# A nanobody against the toxin RelE

The target is RelE, the toxin of an addiction module from bacteria of the candidate phyla. Its binding site combines strands, neighbouring helices and the C-terminus, presenting both hydrophobic and charged side chains.

Target sequence: MMEFLYHDGIKNEIAATERRFRNIQQAISAFERLCEVQFNPMLPKQVIAPAKLHRVTQNDIWTMWKVELVVSNSGLRPNQYPRVWFAVKGSVLVFLCFSTHMDNYNTKECTDVALSRVTDFF

Starting nanobody sequence: QVQLQESGGGLVQAGGSLRLSCTTSGFTSWSYGLSWFRQAPGEEREFVGKIYTVIDGAKYADSVKGRFTISRDNAKNTFYLQMNSLKTEDTAVYYCAAEGGRISYYYWGQGTQVTVSS

The two are predicted to dock like this:
């Protein structure tokens, strides 16, 4: 069973997005269930679409990923779906950064934020 | 339901040490953060430090790094704040808190008074 942790920064980013758009929490819950399968340390299976999931970097301790989070019935168009950075070490997955079209985050800036935040866990 | 209870507060001279305890109950999850906060009269509540139940390591506010240490005893459902080299500026009500879920909200203890005299 995987354990999911959330950096305080991503919690704030999620909360800000929920003020404007529906179903963000439901999408994250569905994504956690996919992660239970995809990143299972005993028997991983690819259940997240490869085009939406990208490895950002890794070291001997953890691997960092970025995903396009599909949020059905949210008020977001598909090109506006959030991007989520997270790191995996064994059975622990930590959510690090949540970026939307509203935040003007570019991919490099959000990656730098996630790399800074991951040090609070690993 | 989720409950947290602090103990160990009191009066101590500057330069001294004090150990606070927070006993937790009602948690069914392994994946939560355990934090200490403090609040001096007339001031906003200030973060002191945190740990997580499922990973090692702690994070501290700059004002307490090197002087305060957080540890846990999962078998006793208790976590601790060891406070060394205390200063009069450390005088406050100290709260333990648990962070749960994907959005920021806290379960809070009732607080314990720490008074550091010169």
């Amino acid at each position: 069973m995987m354990e999911f942790l959330y950096h305080d920064g991503i919690k704030n980013e999620i909360a800000a997005t929920e003020r404007r758009f529906r179903n963000i929490q439901q999408a994250i819950s569905a994504f956690e269930r996919l992660c239970e399968v995809q990143f299972n340390p005993m028997l991983p299976k690819q259940v997240i679409a490869p085009a939406k999931l990208h490895r950002v970097t890794q070291n001997d301790i953890w691997t960092m990923w970025k995903v396009e989070l599909v949020v059905s019935n949210s008020g977001l168009r598909p090109n506006q779906y959030p991007r989520v950075w997270f790191a995996v070490k064994g059975s622990v997955l930590v959510f690090l950064c949540f970026s939307t079209h509203m935040d003007n985050y570019n991919t490099k800036e959000c990656t730098d934020v996630a790399l800074s935040r991951v040090t609070d866990f690993f | 339901q989720v409950q947290l209870q602090e103990s160990g507060g009191g009066l101590v001279q500057a330069g001294g040490s004090l150990r606070l305890s927070c006993t937790t109950s009602g948690f069914t999850s392994w994946s939560y953060g355990l934090s200490w906060f403090r609040q001096a009269p007339g001031e906003e509540r200030e973060f002191v430090g945190k740990i997580y139940t499922v990973i090692d390591g702690a994070k501290y506010a700059d004002s307490v790094k090197g002087r305060f240490t957080i540890s846990r005893d999962n078998a006793k459902n208790t976590f601790y704040l060891q406070m060394n080299s205390l200063k009069t500026e450390d005088t406050a009500v100290y709260y333990c808190a648990a962070e749960g879920g994907r959005i920021s909200y806290y379960y809070w203890g009732q607080g314990t008074q720490v008074t550091v005299s010169s």

All structures and binding effects described here are computed predictions, not laboratory measurements. Residues are numbered sequentially along each chain, without an antibody numbering scheme. Each design is made from, and compared with, the best one so far, called the parent.

## CDR3 and the target helices

For Ser104Val, in the binder's CDR3, predicted binding to the target is higher. Serine rests against target Lys11, whereas valine reaches both Lys11 and Asn12. Its branched, nonpolar side chain probably covers more of this helical surface. This design becomes the parent.

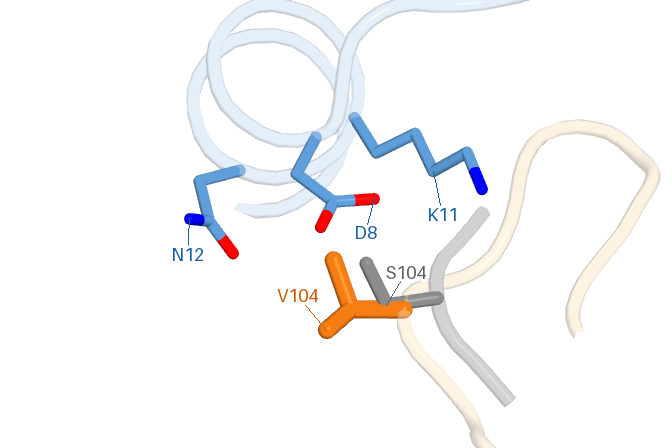
Ser104Val beside target Asp8, Lys11 and Asn12, with the old side chain gray, the new one orange and target residues blue. Throughout, dashed lines are the polar contacts of just the one model drawn; the description keeps to bonds found in a majority of the models.

Glu99Asp, also in CDR3, retains about the parent's predicted affinity. Either acid forms a salt bridge with target Lys11 while lying near the like charge of Asp8, so shortening the side chain appears to leave that compromise intact. Binder Lys50 and Lys59 gain salt bridges and Lys59 loses a hydrogen bond, with no evident net benefit. The parent keeps Glu99.

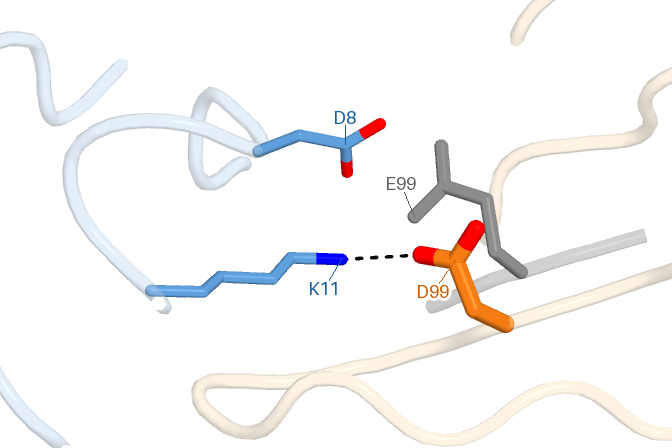
Glu99Asp with target Asp8 and Lys11.

With Arg102Leu in CDR3, the binder is predicted to underperform the parent. Arginine lies along target Tyr6, Gln25, Ile28 and Ser29, hydrogen-bonds to Tyr6, Gln25 and Ser29, and pairs with Glu32. Leucine preserves much of the packing and reaches target Ile14, but this apparently cannot replace the polar bonds. Arg102 stays.

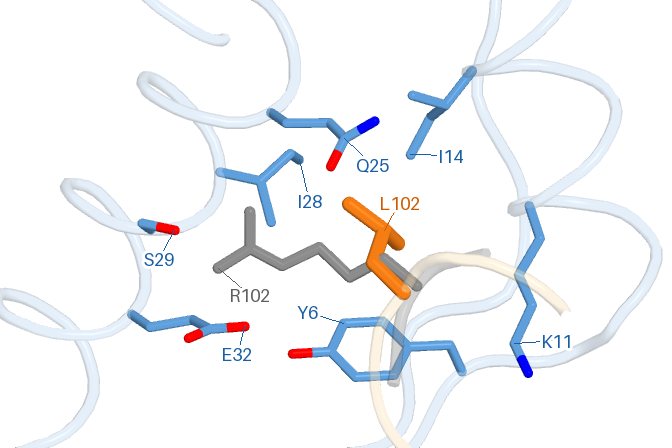
Arg102Leu among target Tyr6, Ile14, Gln25, Ile28, Ser29 and Glu32.

## The strands and the adjoining helical surface

For Ser31Gly, in CDR1, modelled binding is lower, and the mutation is dropped. Serine hydrogen-bonds to Glu3 on a target strand. The variant cannot be placed reliably, so its contacts are unknown, but glycine lacks the hydroxyl and may also loosen the loop.

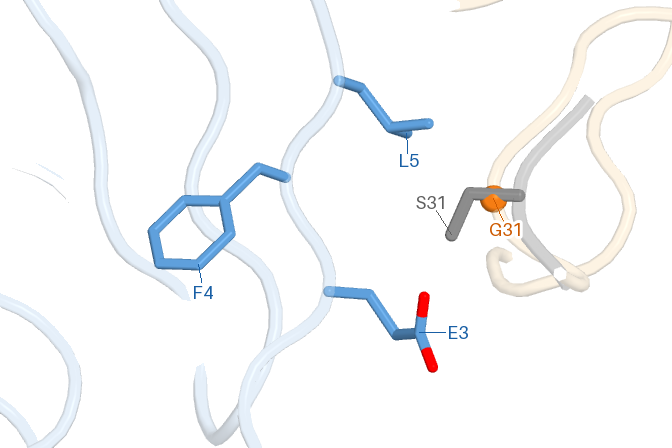
Ser31Gly near target Glu3, Phe4 and Leu5.

Arg102Ile diminishes predicted affinity relative to the parent and is set aside. No dependable binding geometry emerges. Like leucine, isoleucine cannot supply arginine's side-chain hydrogen bonds or its salt bridge to target Glu32, a plausible reason for both results.

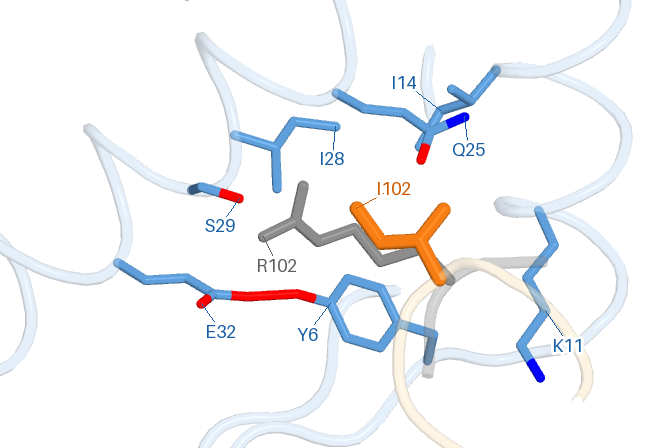
Arg102Ile with target Tyr6, Gln25, Ile28, Ser29 and Glu32.

With Val54Ala in CDR2, the binder is expected to fall far below the parent. Valine sits against Glu3, Leu5 and Val92 on the target's strands. The alanine variant's placement is uncertain, but a lone methyl group is probably too small to cover this largely nonpolar patch. Val54 remains.

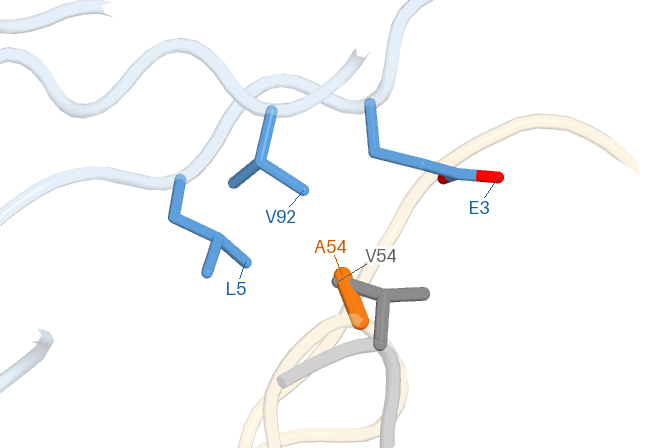
Val54Ala facing target Glu3, Leu5 and Val92.

## Around target Asp8 and Lys11

For Tyr106Asn, in CDR3, computed binding is lower, so tyrosine stays. Tyrosine hydrogen-bonds to target Asp8, whereas asparagine, polar but presumably too short, makes no persistent target contact. Binder Arg102 also loses its packing against target Gln25, although Lys50 gains a salt bridge to target Asp8.

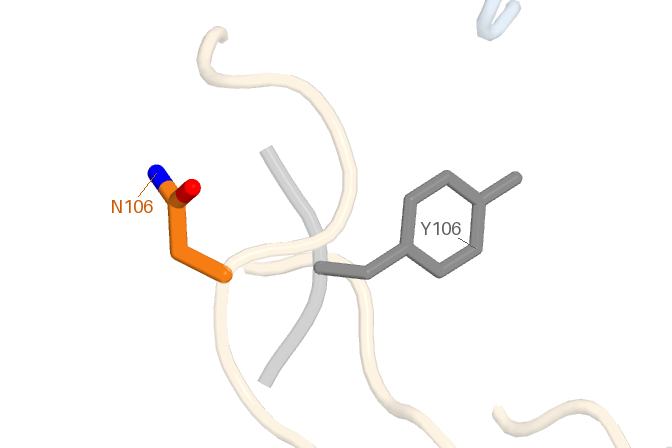
Tyr106Asn, with the old binder laid onto the new pose and no target residue close enough to be drawn.

Val104Thr reduces predicted affinity from that of the parent, which keeps valine. Threonine has a similar shape but exchanges a methyl for a hydroxyl, and it only grazes target Lys11 and Asn12. Binder Tyr106 and Lys59 lose hydrogen bonds to target Asp8 and the Thr119 backbone, respectively. These losses seem to outweigh new salt bridges from binder Lys50 and Lys59.

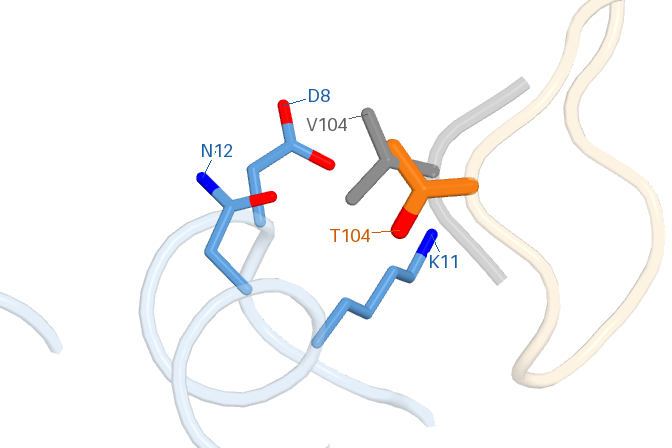
Val104Thr beside target Asp8, Lys11 and Asn12.

With Ile103Thr in CDR3, the binder outperforms the parent in the prediction. Isoleucine hardly meets target Lys11, while threonine hydrogen-bonds to it through the binder's backbone. The side chain may therefore act indirectly, by letting the loop settle differently. Although binder Arg102 loses packing against target Gln25, Thr103 is carried forward.

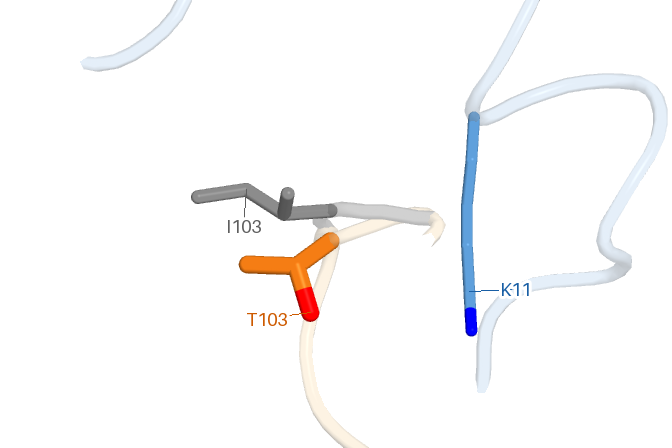
Ile103Thr next to target Lys11.

## The strand bearing target Glu3

For Ser31Lys/Gly101Gln, spanning CDR1 and CDR3, predicted binding is much lower. Despite its complementary charge, lysine merely brushes target Glu3, where serine makes a hydrogen bond. Gln101 replaces glycine's faint contacts with a hydrogen bond to the target's Phe4 backbone and packing against Tyr6. Meanwhile, binder Tyr52 loses contact with target Leu5, and binder Ile55 with target Val92 and Phe122. The pair may unseat CDR2, but neither mutation can be blamed alone, and neither is kept.

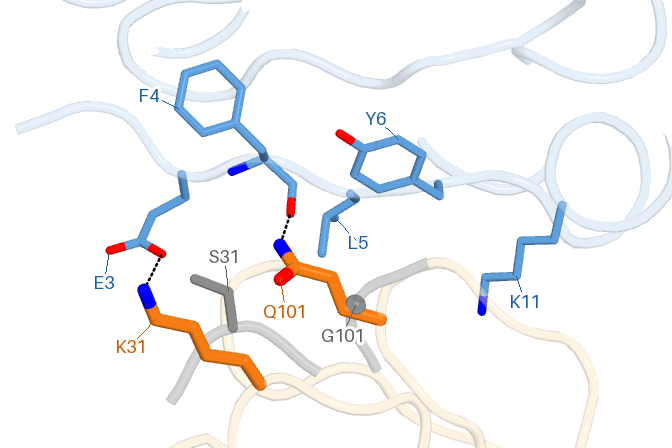
Ser31Lys/Gly101Gln with target Glu3, Phe4, Leu5, Tyr6 and Lys11.

Val54Arg greatly diminishes modelled affinity and is discarded. The complex is too uncertain to interpret. Target Glu3 offers an opposite charge, but a long, charged side chain probably suits Leu5 and Val92 much less well than compact valine does.

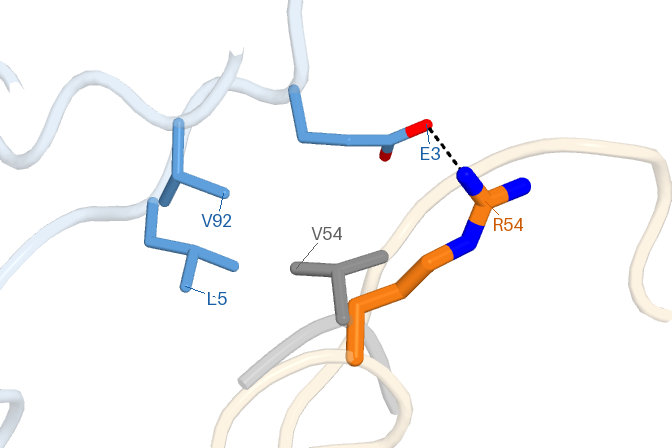
Val54Arg near target Glu3, Leu5 and Val92.

With Trp30Ser in CDR1, the binder is predicted to surpass the parent. Both residues make only marginal contact with target Glu3, so the contacts do not explain the gain. The large aromatic ring appears dispensable here, and Ser30 joins the parent.

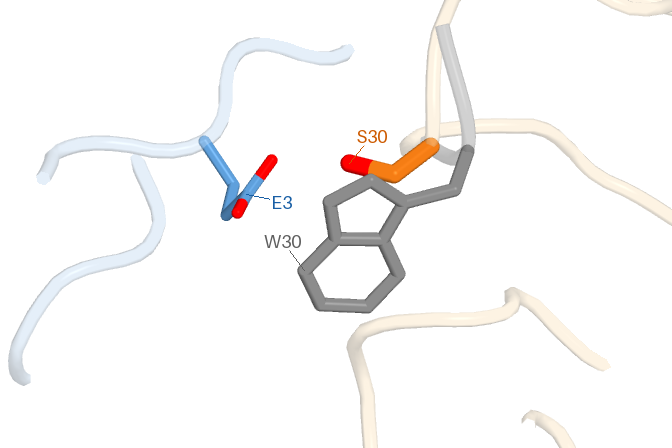
Trp30Ser beside target Glu3.

## From the helices to the C-terminal patch

For Arg102Tyr, computed binding is far lower, and arginine stays. Tyrosine lies against target Tyr6, Ile14 and Gln25 and hydrogen-bonds to Gln25, but gives up arginine's contacts with Ile28, Ser29 and Glu32. The backbone bond from binder Thr103 to target Lys11 also disappears. A rigid, neutral ring seems unable to reproduce arginine's polar network.

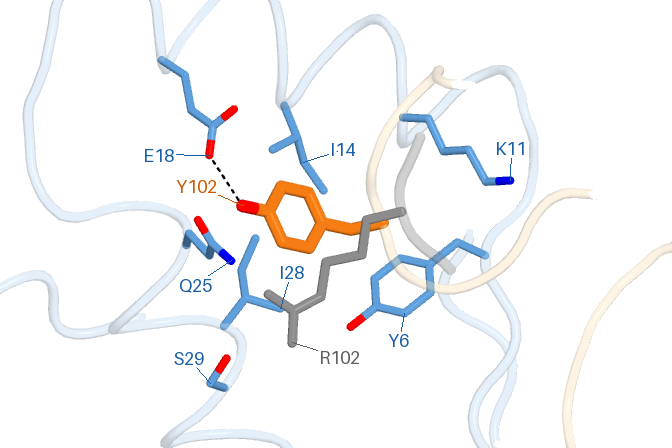
Arg102Tyr among target Tyr6, Ile14, Gln25, Ile28 and Ser29.

Gly57Asn/Val104Thr improves predicted affinity over the parent, and both mutations are carried forward. In CDR2, Asn57 lightly touches target Phe121, where glycine has no lasting contact. Thr104 keeps the contact with target Lys11 but not Asn12. Binder Lys59 gains packing against target Asp120, while binder Arg102 loses packing against target Ser29 and its salt bridge to Glu32. These mixed changes offer no clear explanation. Val104Thr alone is unfavourable in an earlier parent, but the background now differs and Gly57Asn is not tested alone, so the gain belongs to the pair.

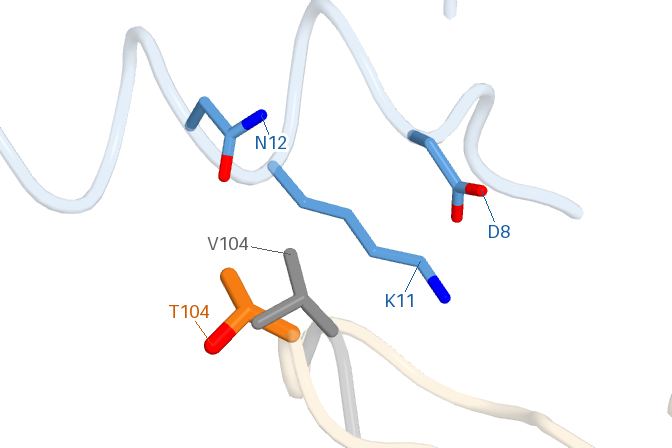
The Val104Thr mutation with target Asp8, Lys11 and Asn12.

## CDR2 against target Leu5 and Phe121

With Tyr52Trp in CDR2, the binder is expected to underperform the parent by a wide margin. Both rings rest against target Leu5 and Phe121, and the only contact lost is the packing of binder Tyr106 against target Asp8. That hardly explains so large a drop, though the bulkier indole may fit less comfortably. Tyr52 is retained.

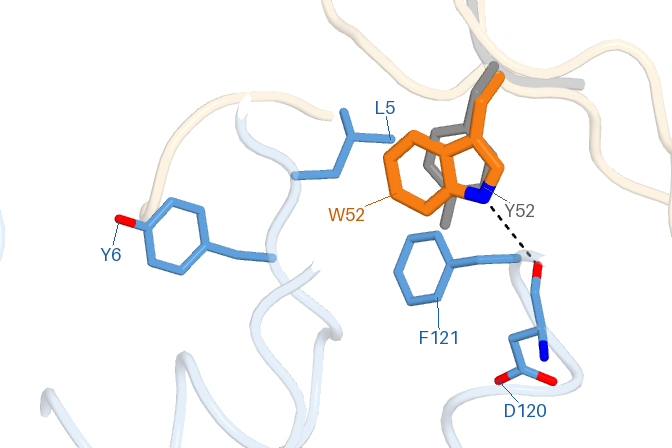
Tyr52Trp with target Leu5, Tyr6, Asp120 and Phe121.

For Ile55Val, in the same loop, predicted binding is much lower. Isoleucine nestles among target Leu5, Val92, Phe121 and Phe122, while valine, one carbon smaller, only skims them. Incomplete filling of this hydrophobic patch is the likely cost, although contacts also shift at binder Lys59 and Tyr106. The parent keeps Ile55.

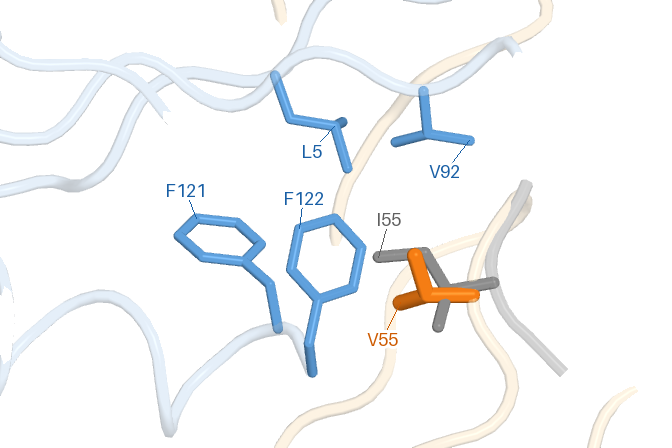
Ile55Val among target Leu5, Val92, Phe121 and Phe122.

Tyr52Ala sharply diminishes computed affinity and is not adopted. No reliable arrangement of the complex emerges, but alanine lacks the ring that covers target Leu5 and Phe121. Together with the tryptophan result, this suggests a site suited to tyrosine's size and shape.

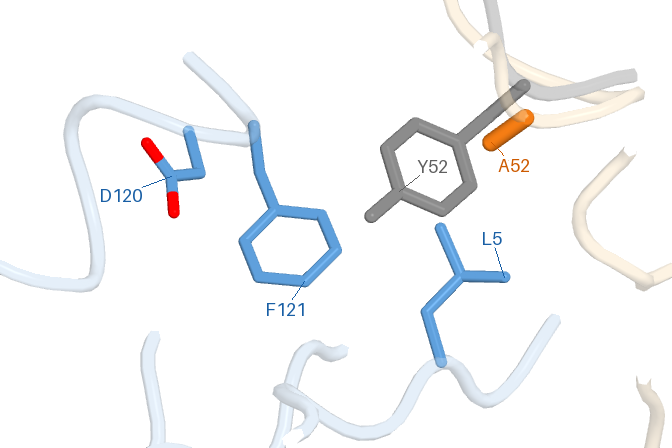
Tyr52Ala near target Leu5, Asp120 and Phe121.

## CDR1 beside the strand

With Ser31Ile in place, the binder is predicted to trail far behind the parent, so serine stays. The variant's position on the target is uncertain. Isoleucine adds bulk and cannot make a side-chain hydrogen bond to target Glu3. Like the glycine and lysine designs, it is consistent with a preference for a small hydroxyl group here.

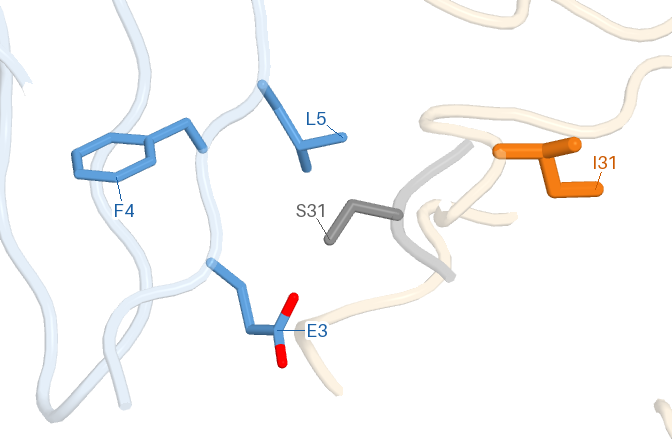
Ser31Ile laid onto the earlier design's pose, with target Glu3, Phe4 and Leu5.

## The whole interface

The best design overall carries Trp30Ser/Gly57Asn/Ile103Thr/Ser104Thr relative to the start. It is predicted to bind far better than the starting nanobody, and its interface is modelled with confidence.

Final sequence: QVQLQESGGGLVQAGGSLRLSCTTSGFTSSSYGLSWFRQAPGEEREFVGKIYTVIDNAKYADSVKGRFTISRDNAKNTFYLQMNSLKTEDTAVYYCAAEGGRTTYYYWGQGTQVTVSS

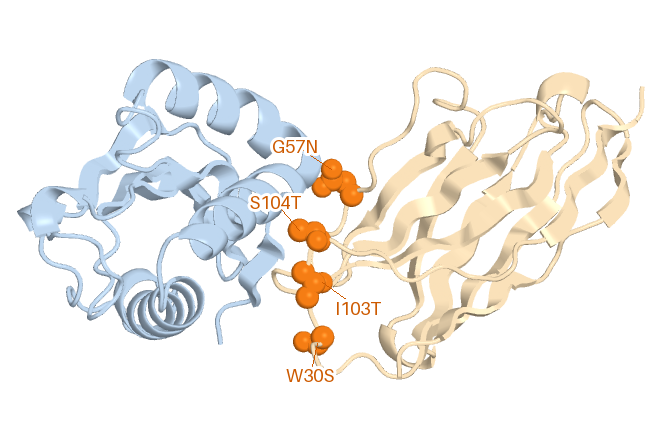
The final complex, with the target pale blue, the binder pale orange and side chains that differ from the start as orange spheres.

The predictions favour a closely fitted hydrophobic surface on CDR2, with Tyr52, Val54 and Ile55 together covering target Leu5, Val92, Phe121 and Phe122. Around it they favour specific polar partners: a small hydroxyl at binder position 31 for target Glu3, arginine at 102 for target Gln25 and Ser29, and tyrosine at 106 for target Asp8. Target Lys11 is met by either acid at binder position 99, the backbone of Thr103 and a small branched residue at 104, where threonine is favoured only in the design that also carries Asn57. At binder position 30, serine is preferred to tryptophan.

The changes to avoid, by the same predictions, are shrinking binder residues 52, 54 or 55, enlarging the ring at 52, placing a long charged side chain at 54, shortening Tyr106, replacing Ser31, and exchanging Arg102 for an aliphatic or aromatic residue.